# A helical minibinder against POP5

POP5 is a protein subunit shared by the RNA-processing enzymes ribonuclease P and MRP, and the target here came from the fungal order Taphrinales. Its site centred on a helix bearing Y73, R74, W77, A78, T81 and Y82. On one side lay a second helix with E35, N39 and F40, and on the other a strand running from V99 to I105.

Target sequence: MVRLKNRYILFEVLHPSTEVLSISQRQLVDMLRDEVALNFGKHGSGLLASSLHLKYYSSMTGRGILQADRAHYRLAWAALTYLKLPGQHRVSNEAIGPVIKVLGISGTIRKAEERLISVDQHQLFIQG

The 83-residue starting binder laid helix 1 along target W77 and the strand, while helices 3 and 4 gathered around target Y82.

Starting binder: QEEEEEEEIEAELEFFNLLTEVKKKGKFSEKRKREARKAFAKSYSPSEVKELFEFQMKMSKDKPNLRRFIKEFFAELAEELSQ

Predicted starting complex, target first:
Amino acid sequence: MVRLKNRYILFEVLHPSTEVLSISQRQLVDMLRDEVALNFGKHGSGLLASSLHLKYYSSMTGRGILQADRAHYRLAWAALTYLKLPGQHRVSNEAIGPVIKVLGISGTIRKAEERLISVDQHQLFIQG
Amino acid sequence: QEEEEEEEIEAELEFFNLLTEVKKKGKFSEKRKREARKAFAKSYSPSEVKELFEFQMKMSKDKPNLRRFIKEFFAELAEELSQ
Repeated sequence: MVRLKNRYILFEVLHPSTEVLSISQRQLVDMLRDEVALNFGKHGSGLLASSLHLKYYSSMTGRGILQADRAHYRLAWAALTYLKLPGQHRVSNEAIGPVIKVLGISGTIRKAEERLISVDQHQLFIQG
Repeated sequence: QEEEEEEEIEAELEFFNLLTEVKKKGKFSEKRKREARKAFAKSYSPSEVKELFEFQMKMSKDKPNLRRFIKEFFAELAEELSQ
């Protein structure tokens, strides 16, 4: 077996300015696995089950790092992007509610963590 | 080899960020769409563009607003590649 490389997806759950609802880690993992199953069936879910790991997630900031293998990180990326989160709805034909934004893809956990720290530091600067 | 993958990731990041804007606001920057399209044209062959289009349509089958954006983006990209 050839050694497989991983990819690390840094993402953020973006809430509307008036939204206070947080998404728990268990909710996120469950919804993500359901999205994969919906779009790729049992085969897609099986391929991702052994390689998809949430390495970090804070329900307080909504930021996380999702590990996927190199062969399937585009599936994980698409699942995050297309995921429908609780509280999403339409008002005047405009989707309202939280969405996930992928901030970057890294080949190592260190690069993903460095980017996360940079984003967190920027957020603190703006607030403070 | 790794440089090609990084270019592809950067191009795809812009595309997915546009999708997130459409999902969140129902609209997007035309300038950023053109830049993303140019990056795709630089990074992908016509057959790869077709495969990416089919993948995105599969992922968005229940999301009509996103499907419209995806169809427009890839149609314009295909036209650009034919020039």

All structures were models, and every shift in binding was calculated, with no experiment to check it. Each design was built on the current lead, initially the starting binder, and compared with it. Mutations always refer to the binder.

## Helix 3 and the beginning of helix 1

The first design combined M59T and N65W and was predicted to bind more weakly. In helix 3, M59 had reached across target N39, F40, A78 and Y82, whereas threonine kept only A78. The tryptophan in helix 4 settled against target R90, which asparagine had only grazed, and several helix 1 contacts disappeared. Threonine's shorter reach was a plausible cause, though the two mutations were not separated.

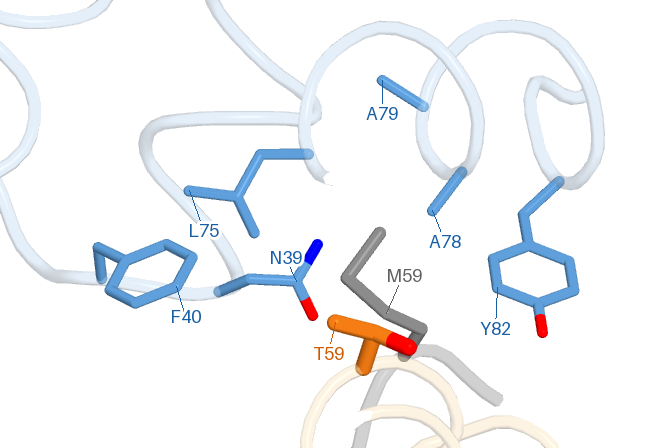
M59T near target N39, F40, A78 and Y82, with the old side chain in gray, the new one in orange and target residues in blue. Dashes in these pictures mark polar contacts in a single prediction; the discussion ignores those that don't recur across predictions.

E2Q with N65T left predicted affinity essentially unchanged. Binder E2 had only brushed target K5, as N65 had target R90, and neither replacement made a lasting contact. There was apparently little to lose at these edges.

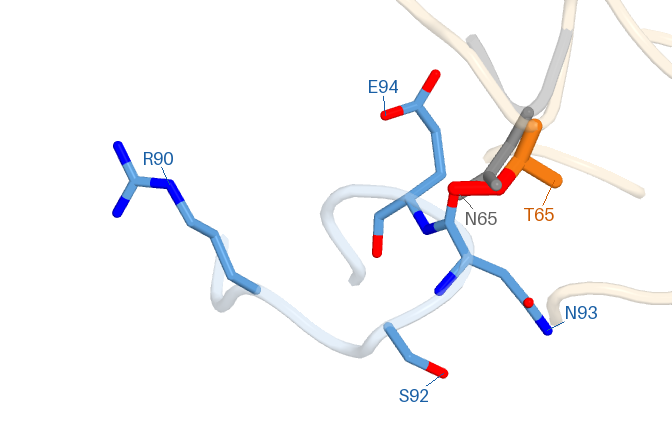
N65T beside target R90, S92, N93 and E94.

With I9L alone, the design came out behind in the prediction. Leucine met the same target residues as isoleucine, Y73 and I105. Elsewhere, binder E8 lost its salt bridge to target R74, and binder L52 came to rest against that arginine. The branching of isoleucine may have fitted better, but the contacts did not establish why.

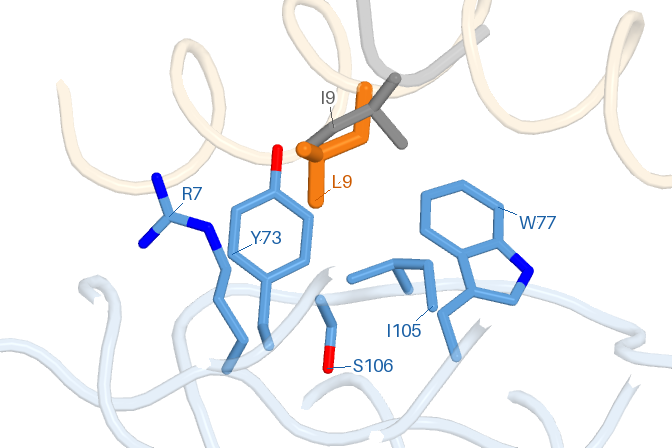
I9L among target R7, Y73, W77 and I105.

When E12R and L66P were introduced together, predicted affinity fell sharply, and the binder could no longer be placed reliably. Binder E12 had lain against target W77 and R74, forming a salt bridge with the latter, and binder L66 had touched target Y82. Arginine would face a like charge and proline could disrupt helix 4, so either might have been responsible.

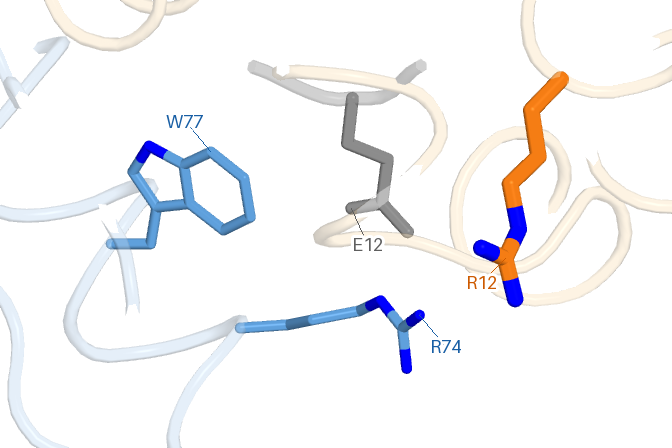
E12R near target R74 and W77, with the variant superimposed on the lead's pose.

## Helix 1 along target W77

A design carrying L13H, Q56N and K61R came out about level in the prediction. Binder L13 had covered target W77 and V102 through G104. Histidine kept W77 and replaced the strand packing with a hydrogen bond to the V102 backbone, perhaps a fair exchange. Asparagine preserved the hydrogen bond from position 56 to target Y82, and the loop arginine leaned on target L38, which lysine had scarcely reached.

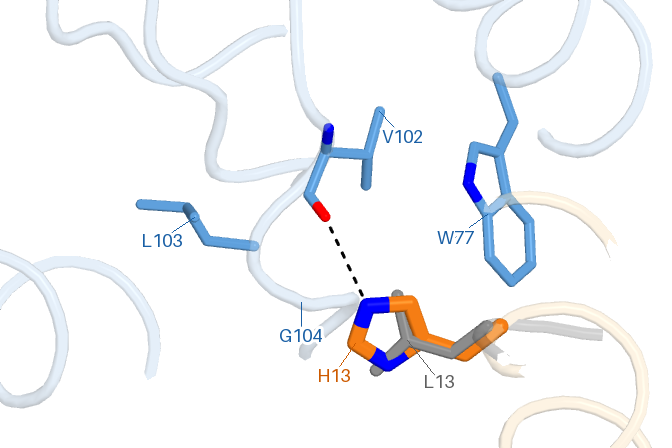
L13H beside target W77, V102, L103 and G104.

E10P made the modelled interface deteriorate severely. The glutamate had no persistent partner, while proline touched target W77 and I105, and new hydrogen bonds appeared elsewhere. However, the salt bridges from binder E5 to target R7 and R70, and from binder E8 to target R74, all vanished. Proline lacks the amide hydrogen that a helix needs, and it probably distorted this stretch of helix 1.

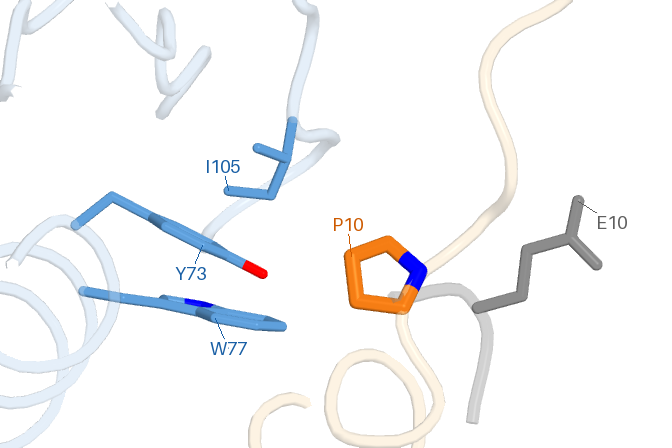
E10P near target Y73, W77 and I105.

I9W was predicted to bind more weakly than the current lead. Tryptophan kept the contacts with target Y73 and I105, added R7 and W77, and hydrogen-bonded to Y73. Binder L52 again met target R74, but binder E5 lost its salt bridge to target R70 and binder E8 its bridge to R74. Together with the leucine result, this suggested that shape mattered more than contact area at position 9.

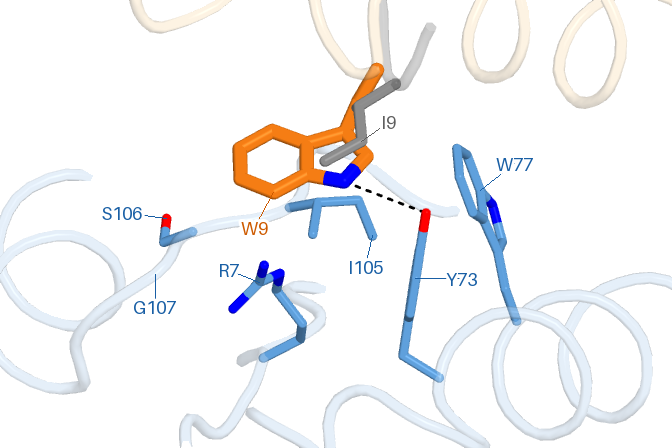
I9W among target R7, Y73, W77 and I105.

## Around target F40, R74 and Y82

The combination of L19F, Q56E and M59K came out far behind in the prediction, with no dependable binding arrangement. All three original residues had engaged target Y82, L19 and M59 by packing and Q56 by a hydrogen bond. Adding a larger ring and two charges may have overwhelmed this largely nonpolar patch, though no single mutation could be blamed.

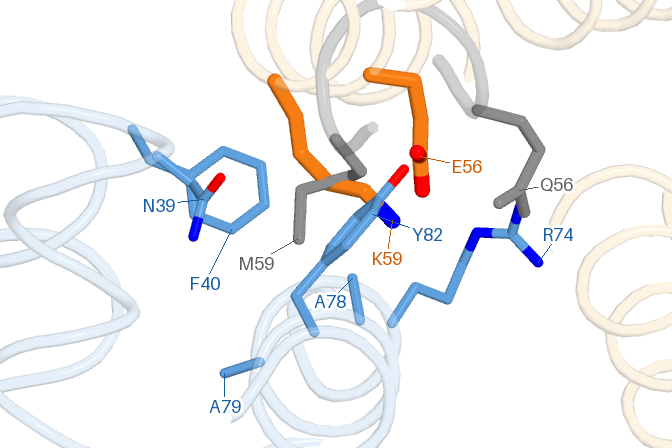
M59K and Q56E near target N39, F40, A78 and Y82.

For K58F, predicted affinity held steady. The helix 3 lysine had rested on target F40, and phenylalanine touched both F40 and N39, while binder T20 picked up target V99. Extra nonpolar surface here brought no evident benefit.

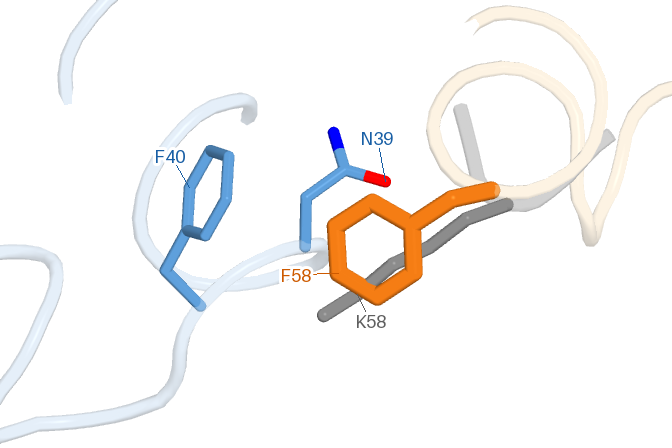
K58F beside target N39 and F40.

After Y44I, predicted affinity decreased steeply, and the model gave no trustworthy placement for the binder. This loop tyrosine had made only glancing contact with target R74, too little to explain the result. It may have supported the binder's own fold.

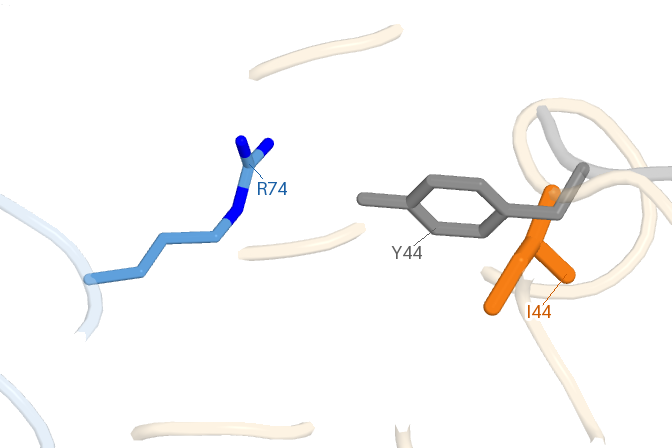
Y44I near target R74, with the variant overlaid on the lead's pose.

With L13I, M59T and N65Y, the modelled interface deteriorated. Isoleucine kept target W77 and G104 but traded V102 and L103 for I105. Threonine retained target A78 and Y82 while losing N39 and F40, and tyrosine packed against target R90 and hydrogen-bonded to it. As in the first design, a shortened residue 59 accompanied the loss of binder contacts from E8 to target R74 and from L19 to target T81.

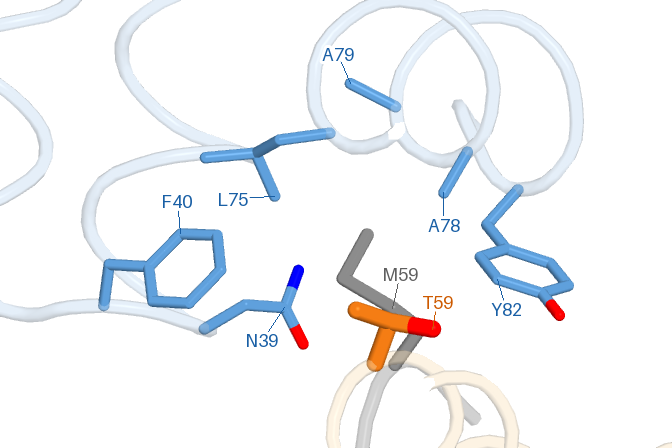
M59T with target N39, F40, A78 and Y82.

The design with K58E, M59V and K63L was predicted to bind more weakly. Glutamate gave up the contact with target F40, and valine held target F40, A78 and Y82 but fell short of N39. In the loop, leucine stayed on target Y82 but could not reproduce the lysine's salt bridge to target E35. A new bridge from binder E6 to target K111 did not appear to offset these losses.

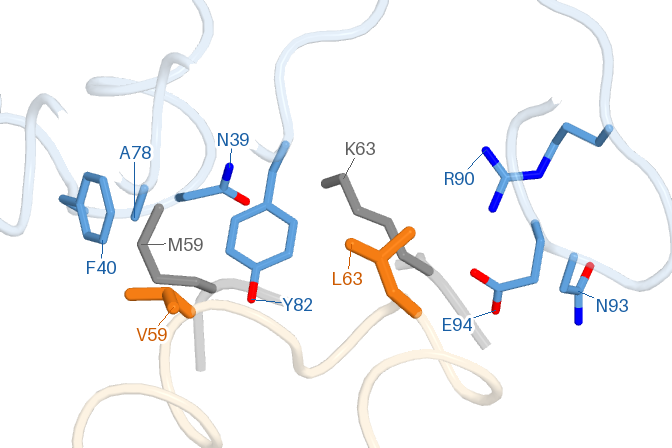
M59V and K63L near target N39, F40, A78 and Y82.

Q56H paired with K58H came out ahead in the prediction and became the current lead. Binder H56 maintained the hydrogen bond to target Y82. Binder H58 left target F40 to sit against N39 and hydrogen-bond to its backbone, something the phenylalanine had not done. That bond may have helped, but neither histidine was tried alone. Binder L52 gained target R74 and binder E8 lost its salt bridge there, so losing that bridge could not by itself explain the earlier declines.

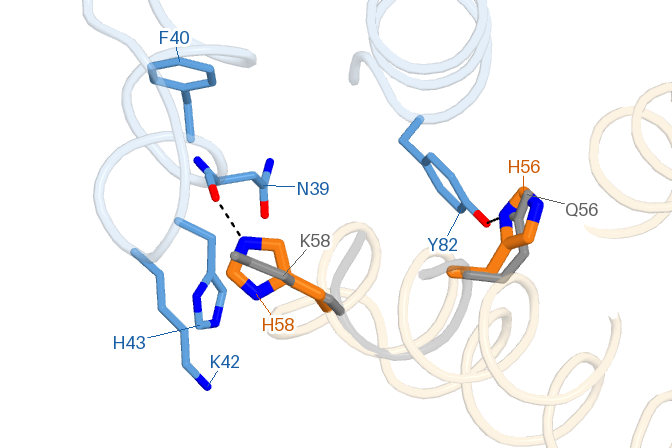
K58H and Q56H near target N39, F40 and Y82.

## The target's V99 patch and its surroundings

On the histidine background, K24L and S60A produced no appreciable change in predicted affinity. Binder K24 had touched target V99, and leucine added target P16 and a main-chain hydrogen bond with A95. Alanine lay against target Y82 as serine had. Other contacts were reshuffled, with the bridge from binder E8 to target R74 returning and that from binder K63 to target E35 disappearing. Neither mutation was retained from this design.

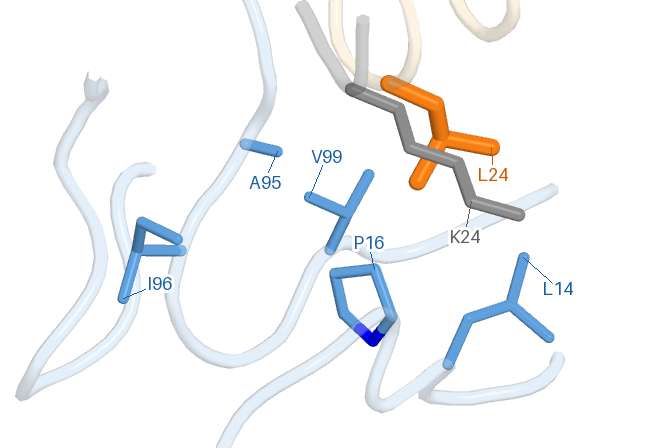
K24L among target L14, P16, A95 and V99.

With T20V, K24L and N65A, predicted affinity increased, and all three were carried forward in a new lead. Valine touched target K101 as threonine had, leucine repeated its contacts with target P16, A95 and V99, and position 65 had no stable partner before or after. Because K24L had also appeared in a neutral design, those contacts were not a sufficient explanation. Removing the threonine hydroxyl beside a nonpolar patch, or steadying helix 4 with alanine, may have contributed.

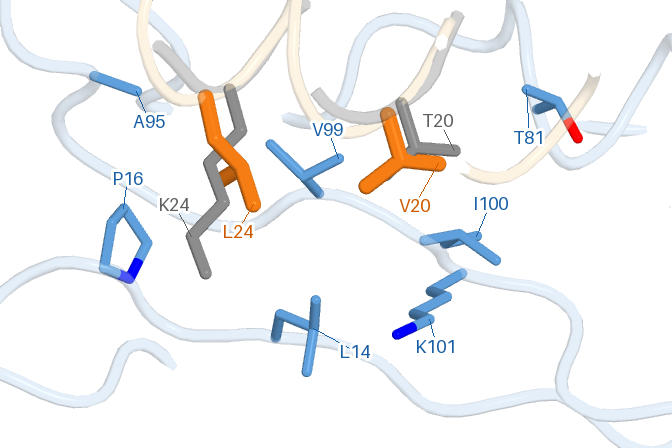
K24L and T20V near target P16, A95, V99 and K101.

Adding E14L gave a design that was predicted to bind more tightly, and it took over as the current lead. Neither residue at this helix 1 position made sustained contact with the target. Elsewhere, binder K23 gained hydrogen bonds to the backbone of target Y82 and G97, and binder H56 packed against Y82. The effect was presumably indirect, perhaps through the way helix 1 sat within the binder.

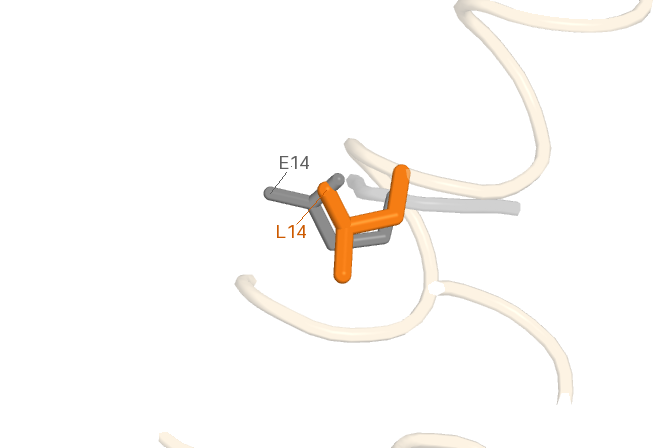
E14L, with no target residue close enough to be drawn.

S60A with A65L was predicted to bind about as well as the current lead, and was not kept. Serine and alanine both only skimmed target Y82. Binder A65 by now touched target E94, and leucine kept that contact and added a backbone hydrogen bond. Binder K61 gained a hydrogen bond to target N39, but binder R68 lost its salt bridge to target E94 and binder K63 left target Y82, so gains and losses may have cancelled.

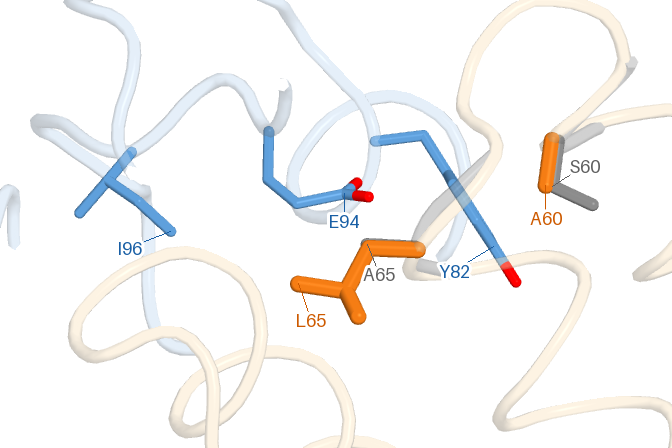
A65L and S60A near target Y82, E94 and I96.

## What POP5 wants from a binder

The best design overall carried E14L, T20V, K24L, Q56H, K58H and N65A. It came out far ahead of the starting binder in the prediction, with a confidently modelled interface.

Final binder: QEEEEEEEIEAELLFFNLLVEVKLKGKFSEKRKREARKAFAKSYSPSEVKELFEFHMHMSKDKPALRRFIKEFFAELAEELSQ

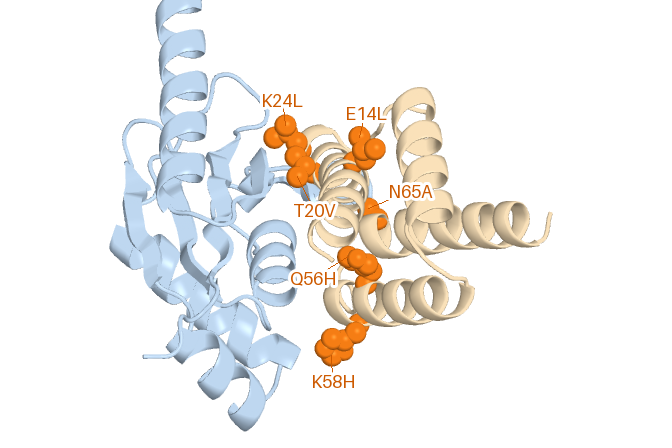
The final complex, with the target in pale blue, the binder in pale orange and side chains that differ from the start as orange spheres.

The predictions favored a nonpolar face on helix 1, with binder I9, L13, F16 and L19 following the target helix from Y73 past W77 to Y82, and binder V20 and L24 covering target V99. Isoleucine at position 9 was preferred to both leucine and tryptophan. Acidic binder residues E5 and E8 met the target's arginines at one end, and binder K23 bonded to the target backbone at T81 through L83.

On helix 3, the predictions favored the long, flexible methionine at 59, spanning target N39, F40, A78 and Y82. Every design that replaced it fell behind, although each carried other mutations. Binder F55 covered target L75 and A78, while binder L66 and I70 helped enclose target Y82. Histidines at 56 and 58 were favored as a pair, hydrogen-bonding to target Y82 and the N39 backbone. Away from the interface, leucine was preferred to glutamate at binder position 14.

The predictions argued against proline in helix 1 and against replacing binder Y44 with isoleucine. Less certainly, they also disfavored proline at 66, a positive charge at 12, and new charges at 56 and 59. Larger side chains at 65 and phenylalanine at 58 made extra contacts without any predicted gain, so fit and an intact helical scaffold appeared to matter more than simply touching more of the target.